# Side-chain requirements of a minibinder against an MIP18 family-like protein

The starting design is a helical minibinder of 82 residues that lies across several loops of its target, an MIP18 family-like domain-containing protein from the Parcubacteria group. All structures here are computer models, and each effect on binding is predicted by evaluating them rather than measured.

Target sequence: MPTPTKPEIIEALKTVVDPEIHADVYTLGLIYEIKVGDEGIDVLMTLTTPYCPYGNEIVGKVEQVLKKFGTEVRVNLTFEPEWKPSEDTRIALGLSPEDEETIEKRREGK

Starting binder sequence: SSVSEREIRRLVRKYPHLGLLFRLRARAERNPGALEESYRHFLAHMDAMPVSEEDRRLLIAIFLDPAANRRYARLWWREVYQ

On binder helix 2, His17 rests against target Thr49, Pro50, Tyr51 and Glu82, Leu20 against target Ile21, Thr48 and Trp83, and Leu24 against Ile21. Arg23 and Arg27 hydrogen-bond to the target backbone at Gly94 and Leu93. From helix 3, Glu37, His41 and His45 hydrogen-bond to target His22, Tyr54 and Glu20 respectively, while Ala44 meets target Pro53. Binder Met49 and Pro50 cover target Tyr51, and Trp77 and Tyr81 of helix 5 lean on target Arg90.

Each mutant carries one or two swaps in the binder and is compared with the template, the best design up to that point.

## The three contacting helices

The first swap, His45Lys, is predicted to be deleterious. In the template, the histidine hydrogen-bonds to target Glu20 and lies against Cys52 and Pro53, whereas the mutant cannot be placed reliably on the target. Lysine could in principle pair with the glutamate, so the flat, compact ring probably matters more here than positive charge.

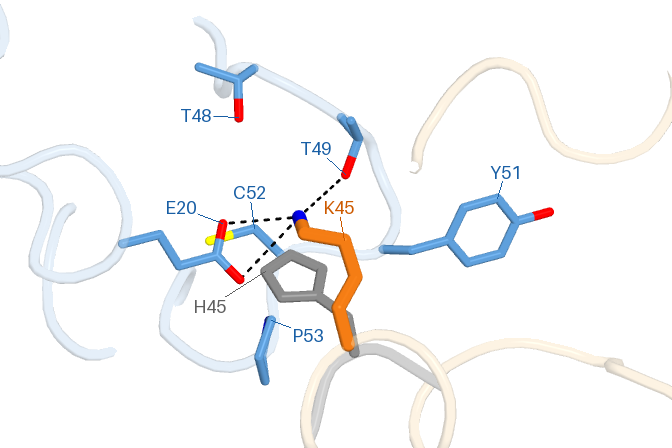
His45Lys near target Glu20, Cys52 and Pro53, with the old side chain gray, the new one orange and target residues blue. Only one of the repeated predictions is pictured each time, with dashes for its possible hydrogen bonds; the text follows the consensus of the predictions, so the two can differ.

With Glu37Lys and Tyr81Phe together, predicted binding is weaker. The first swap reverses the charge of the side chain bonded to target His22, and the second removes the hydroxyl available to target Arg90. The models give no dependable binding mode, and the two effects cannot be separated.

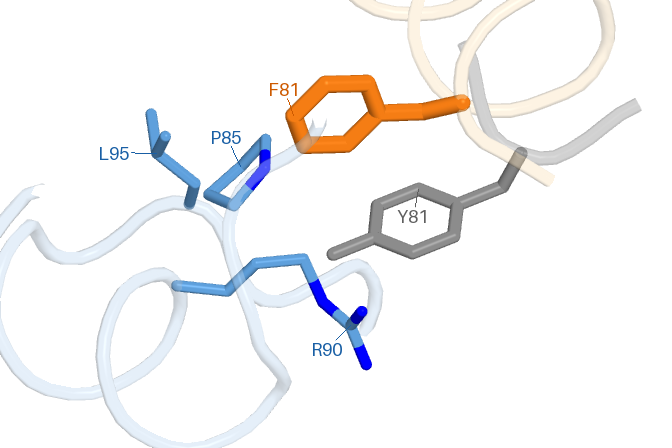
Tyr81Phe with target Pro85, Arg90 and Leu95.

The pair Leu20Asn and Ala48Phe is disfavored by the calculation, and its position on the target is uncertain. A polar amide replaces the leucine among target Ile21, Thr48 and Trp83, while a large ring replaces a methyl that only grazes target Tyr51. Lost hydrophobic contact and crowding are both plausible causes.

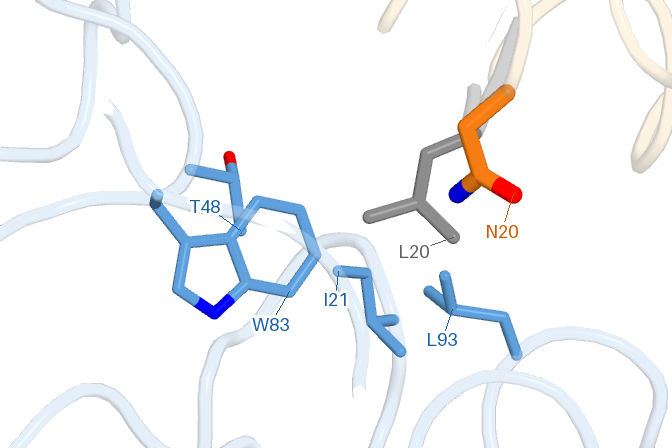
Leu20Asn with target Ile21, Thr48, Trp83 and Leu93.

Tyr81Glu is predicted to be neutral, and the template is unchanged. The tyrosine both lies against target Arg90 and hydrogen-bonds to it, while the glutamate finds no lasting partner despite its complementary charge. The Arg90 contact thus seems dispensable, which shifts suspicion in the earlier pair toward Glu37Lys.

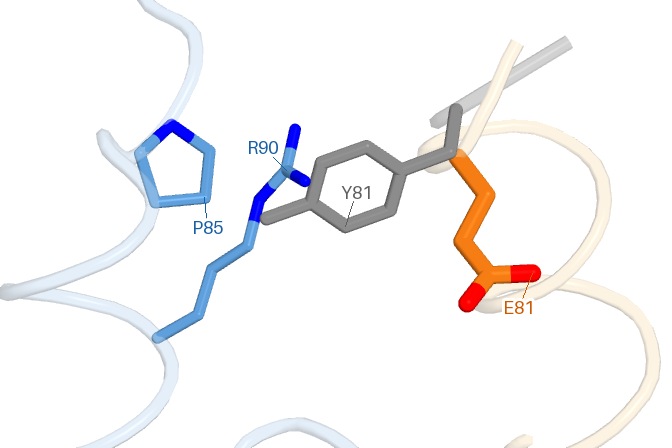
Tyr81Glu with target Pro85 and Arg90.

## Helices 2 and 3 along the target loops

When Ala26Glu is combined with Asn31Arg, the modelled interface improves, and this mutant becomes the template. Neither original residue holds a steady contact, and the replacements merely brush the target, Glu26 at Pro97 and Arg31 at His22. Binder Arg30 gains a salt bridge with target Glu100, while binder Leu20 leaves target Ile21. The benefit may be indirect and cannot be assigned to either swap.

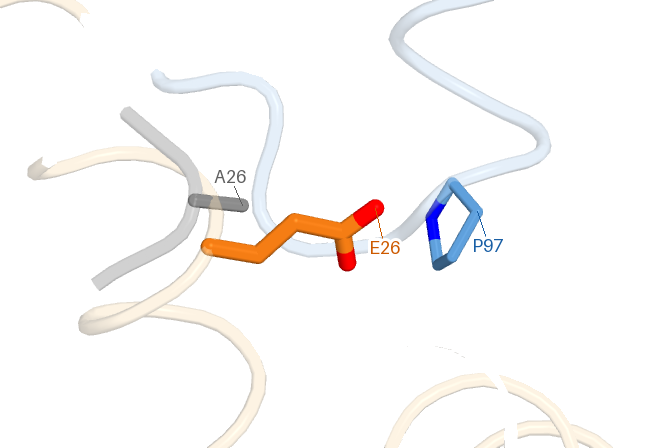
Ala26Glu with target Pro97.

Leu21Asn with Ala44Val gives weaker predicted binding. Asn21 hydrogen-bonds to target Glu20, which the leucine scarcely reaches, and Val44 keeps the alanine's contact with target Pro53. Binder Leu24 now meets Glu20, but binder His45 no longer lies against Glu20 or Cys52. The new bond may be too little to offset a disturbance of helix 3.

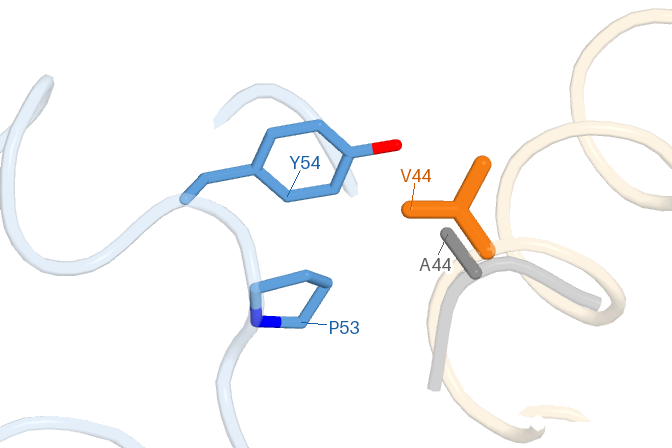
Ala44Val with target Pro53 and Tyr54.

The combination of Glu37Tyr and Gln82His is strongly disfavored by the calculation. Tyr37 trades the hydrogen bond to target His22 for one to the backbone of target Pro19, and His82 loses the glutamine's faint contact with target Lys84 and Glu98. Position 37 undergoes the more substantial change and is the likelier cause, though it is not tested alone.

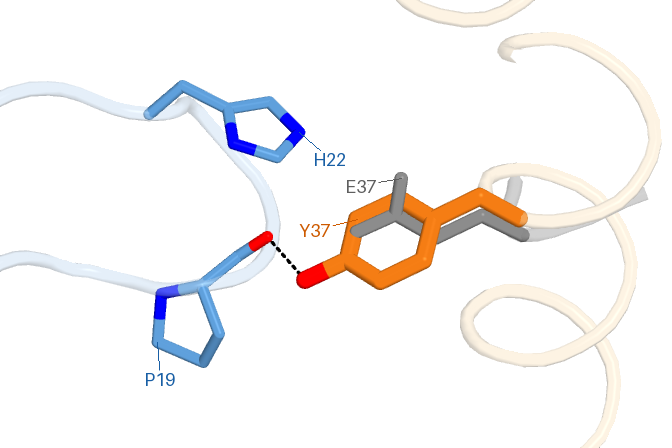
Glu37Tyr with target Pro19 and His22.

For Arg23Tyr, the modelled interface deteriorates. The arginine runs along target Leu95, Ser96 and Pro97, bonding to the loop backbone and forming a salt bridge with Glu100. Tyrosine keeps only the contacts with Leu95 and Ser96, and binder Trp77 loses Ser96, although binder His17 gains a hydrogen bond to target Glu82. A rigid ring may follow this loop less well than an aliphatic chain.

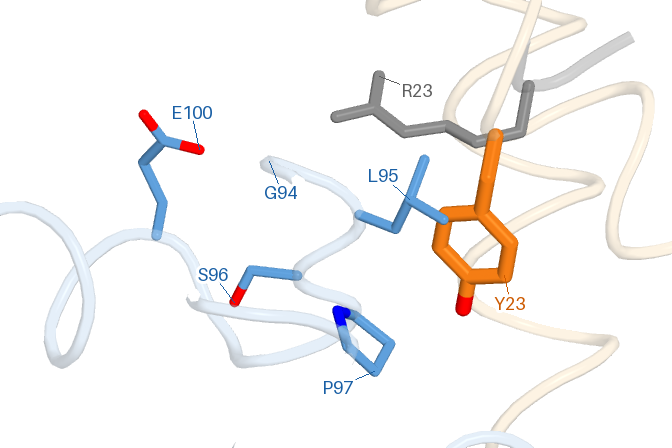
Arg23Tyr with target residues Gly94 to Pro97 and Glu100.

Predicted binding is much weaker with Arg27Phe and Met49Arg, and no trustworthy arrangement of the complex emerges. Phenylalanine cannot reproduce the arginine's hydrogen bond to the backbone of target Leu93, and Arg49 brings charge to where methionine covers target Tyr51. Either change could be responsible.

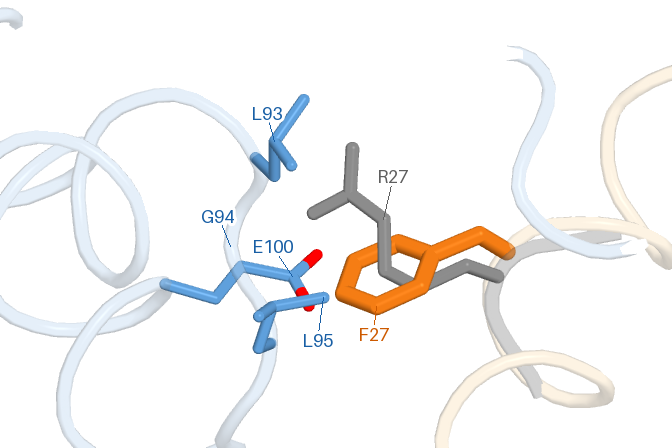
Arg27Phe overlaid on the template's pose, with target Leu93, Gly94, Leu95 and Glu100.

On its own, Ala44Val is predicted to be deleterious. Both side chains touch target Pro53, so the contacts do not explain the result. Branched valine may be too bulky here, or less suited to a helix than alanine. This swap could account for the loss seen when it accompanies Leu21Asn.

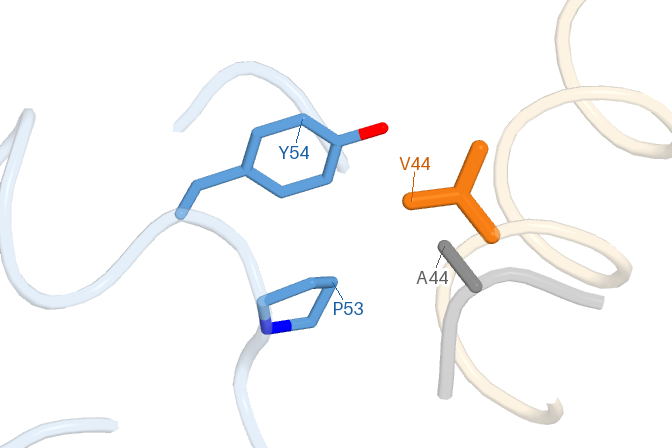
Ala44Val as a single swap, with target Pro53 and Tyr54.

## Target Glu20 and the loop around Pro97

The modelled interface deteriorates sharply with Leu20Tyr and His41Phe. Binder Tyr20 hydrogen-bonds to target Glu20 and Thr48 but gives up the leucine's contact with Trp83. Phe41 lies against target Pro19, Glu20 and Tyr54, yet lacks the histidine's hydrogen bond to Tyr54. Binder Arg23 also loses its backbone bond to target Leu95. The added polar contacts apparently fail to compensate, though neither swap is isolated.

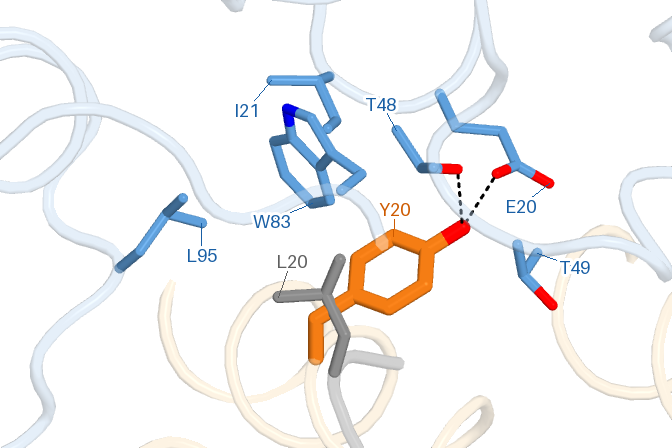
Leu20Tyr with target Glu20, Ile21, Thr48, Thr49, Trp83 and Leu95.

The calculation disfavors Arg74Phe. The arginine on helix 5 rests on target Pro97, whereas phenylalanine only skims target Thr102. Binder Arg23 simultaneously loses Pro97, its bond to Leu95 and its salt bridge with Glu100. Although binder Leu20 and Leu21 gain contact with target Ile21 and Glu20, the grip on the Pro97 loop seems to loosen.

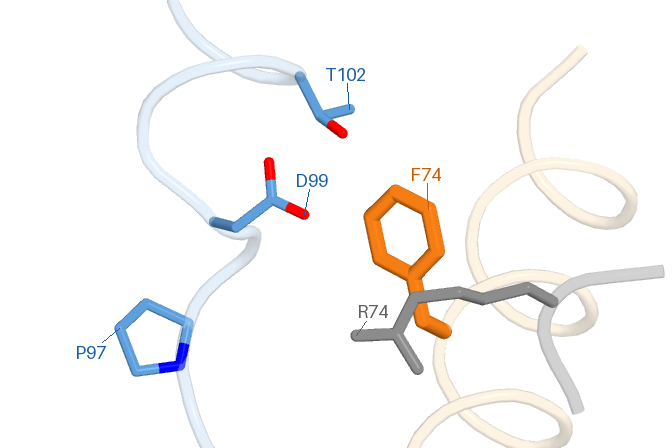
Arg74Phe with target Pro97, Asp99 and Thr102.

Leu21Arg makes predicted binding much stronger and is carried forward in the template. Where leucine hardly reaches target Glu20, arginine forms a salt bridge with it and hydrogen-bonds to target Thr48. Binder Leu24 also settles against Glu20, while binder Arg23 loses its bond to Leu95 and His45 its contact with Cys52. A long, positively charged donor probably suits this spot because it can engage the carboxylate and the threonine at once.

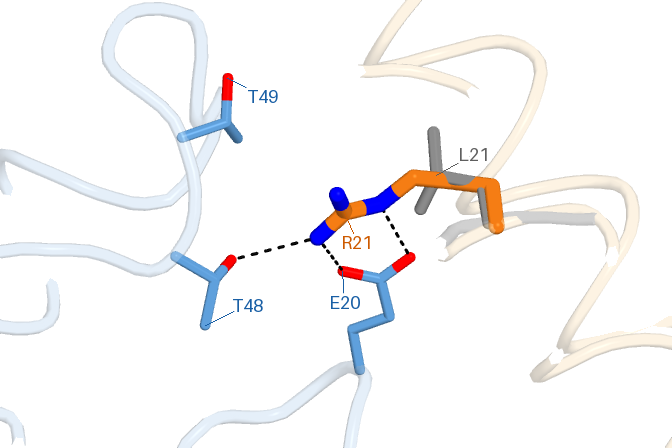
Leu21Arg with target Glu20, Thr48 and Thr49.

His41Arg together with His45Arg is predicted to be highly deleterious, and the binder's placement becomes unreliable. Both histidines flank target Glu20, with His41 bonded to Tyr54 and His45 to Glu20 itself. Since binder Arg21 already pairs with that carboxylate, further long cations may crowd the site. As with His45Lys, positive charge appears a poor substitute for the rings.

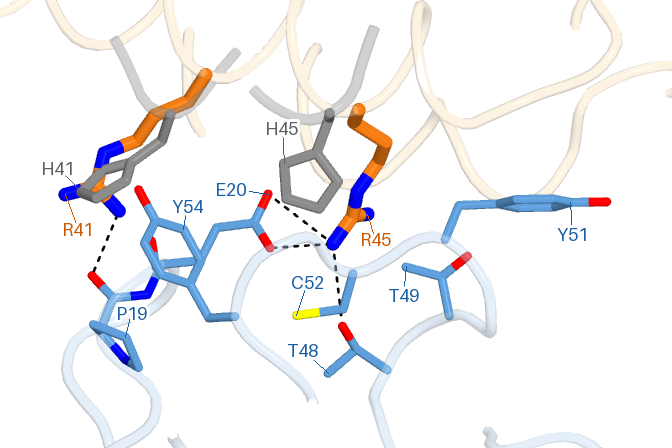
His41Arg and His45Arg near target Pro19, Glu20, Tyr51, Cys52 and Tyr54.

The mutant carrying Arg23Leu and Ser38Thr is favored by the calculation and becomes the template. Leu23 retains contact with target Ser96 and Pro97 without the arginine's polar bonds, and neither residue at position 38 holds the target steadily. Binder Arg23, Arg27 and Arg30 all lose salt bridges to target Glu100, but Arg27 gains a backbone bond to target Ile21, and binder Glu29 pairs with target Arg107. A compact aliphatic group may let helix 2 settle differently, although Thr38 could also contribute.

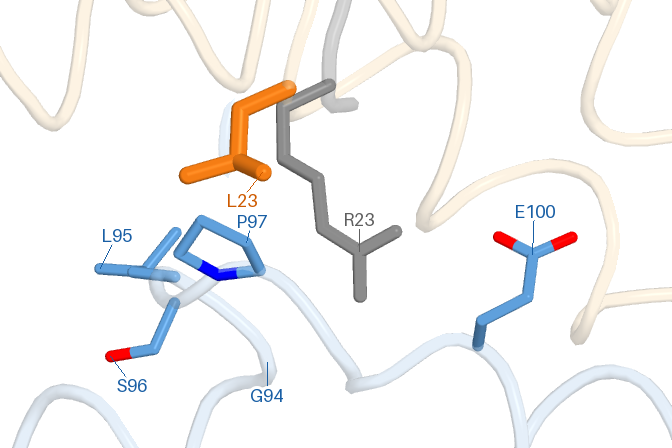
Arg23Leu with target residues Gly94 to Pro97 and Glu100.

## The flanks of the interface and helix 3

With His17Ala and Gln82Met, predicted binding is weaker. Ala17 still touches target Tyr51 but no longer reaches Pro50, and Met82 drops a marginal contact with target Lys84. Farther along helix 2, Glu29 loses target Arg107, and Arg30 loses target Glu98 and Arg106. The histidine may help position the whole helix, but the pairing leaves this uncertain.

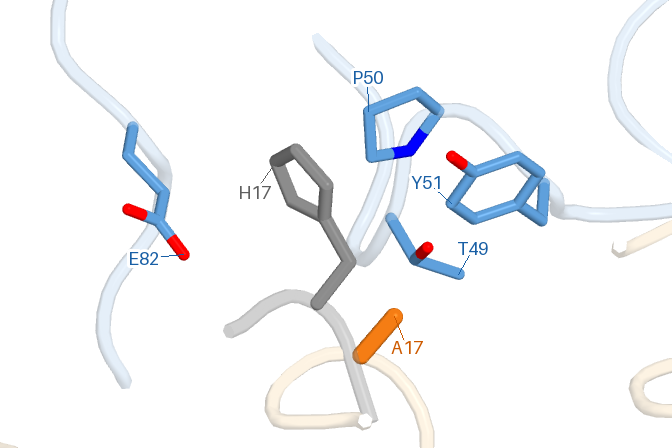
His17Ala with target Thr49, Pro50, Tyr51 and Glu82.

Leu23His and Trp77Tyr together cause a large deterioration of the modelled interface. His23 meets target Leu95 instead of Ser96 and Pro97, while Tyr77 keeps the tryptophan's partners, target Arg90, Ser96 and Pro97, and adds Leu95. Binder Arg27 slips off target Ile21 and Gly94, and the Glu29 salt bridge disappears. The result echoes Arg23Tyr in suggesting that a ring fits poorly at position 23, though Tyr77 may share the cost.

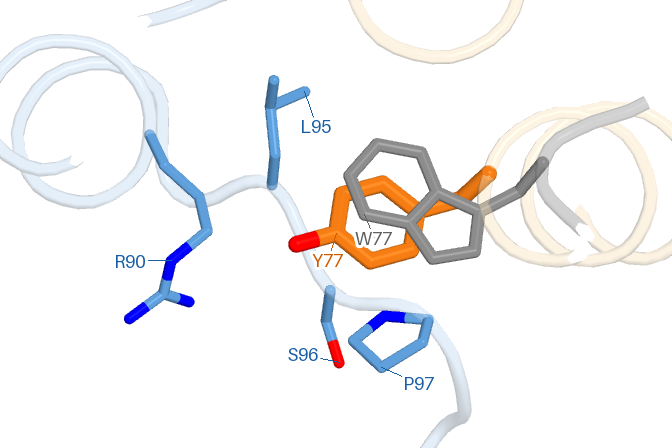
Trp77Tyr with target Arg90, Leu95, Ser96 and Pro97.

His41Arg alone is strongly disfavored by the calculation. Arginine preserves the contacts with target Glu20 and Tyr54, including the hydrogen bond to the latter, but not the histidine's bond to the backbone of target Pro19. On helix 2, Leu23 loses target Ser96, and Arg27 loses its bond to target Leu93. Histidine's combination of small size and hydrogen bonding seems hard to replace.

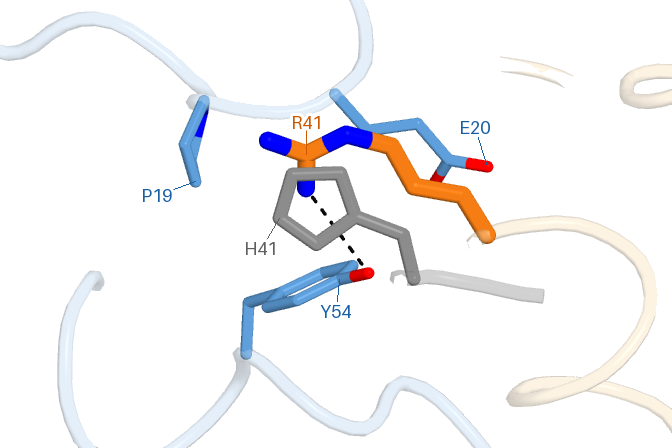
His41Arg with target Pro19, Glu20 and Tyr54.

Predicted binding falls steeply for Glu29Lys with Glu37Phe. Lys29 abandons the salt bridge with target Arg107, which would be expected to repel it, and Phe37 lies against target His22 without the glutamate's hydrogen bond. Binder Leu23 and Arg27 lose contacts as well. Both swaps remove an acid that has a polar partner, so either may be the cause.

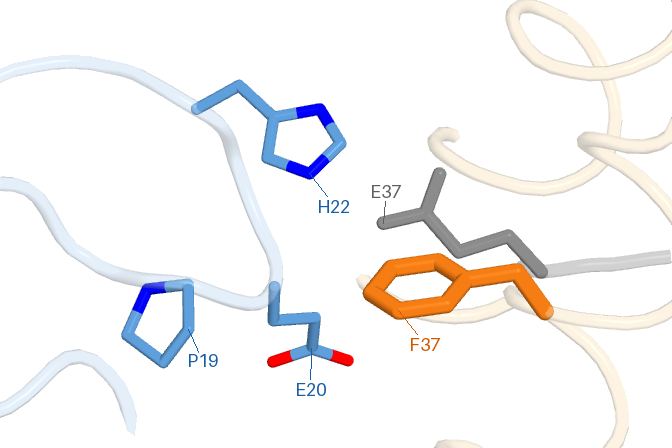
Glu37Phe with target Pro19, Glu20 and His22.

## The resulting interface

The best design is the template carrying Leu21Arg, Arg23Leu, Ala26Glu, Asn31Arg and Ser38Thr. Its predicted binding is much stronger than that of the starting design, and its interface is modelled with confidence.

Final binder sequence: SSVSEREIRRLVRKYPHLGLRFLLRERAERRPGALEETYRHFLAHMDAMPVSEEDRRLLIAIFLDPAANRRYARLWWREVYQ

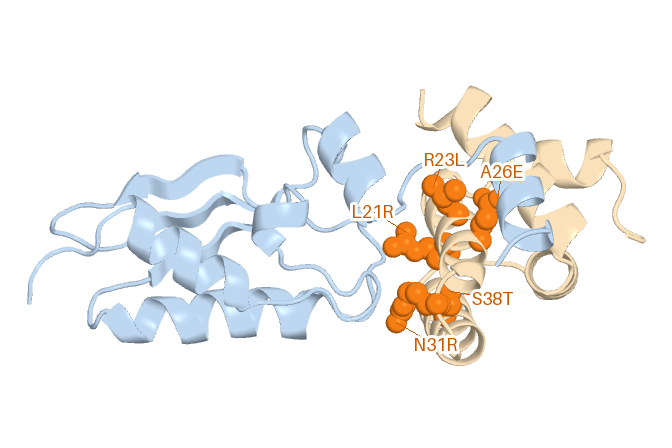
The final complex, with the target pale blue, the binder pale orange and side chains that differ from the start as orange spheres.

The predictions favor a binder organized around target Glu20. The clearest gain comes from arginine at binder position 21, which engages both Glu20 and Thr48. Beside it they favor histidines at 41 and 45 and a small alanine at 44 against target Pro53, and they disfavor arginine at 41, lysine at 45 and valine at 44. Arginine at 74, on target Pro97, is preferred to phenylalanine.

Other preferences rest largely on paired swaps and are less certain. They include binder Leu20 against target Trp83, His17 and Met49 over the loop bearing target Tyr51, and Arg27 donating hydrogen bonds to the target backbone. Position 23 appears to prefer leucine to a ring against target Ser96 and Pro97. Glutamates are favored at 37 and 29, facing target His22 and Arg107, whereas position 81 tolerates losing its contact with target Arg90. Overall, the calculation favors polar groups that reach a specific partner and compact side chains along the loops, and it disfavors every mutant here that introduces a new aromatic ring.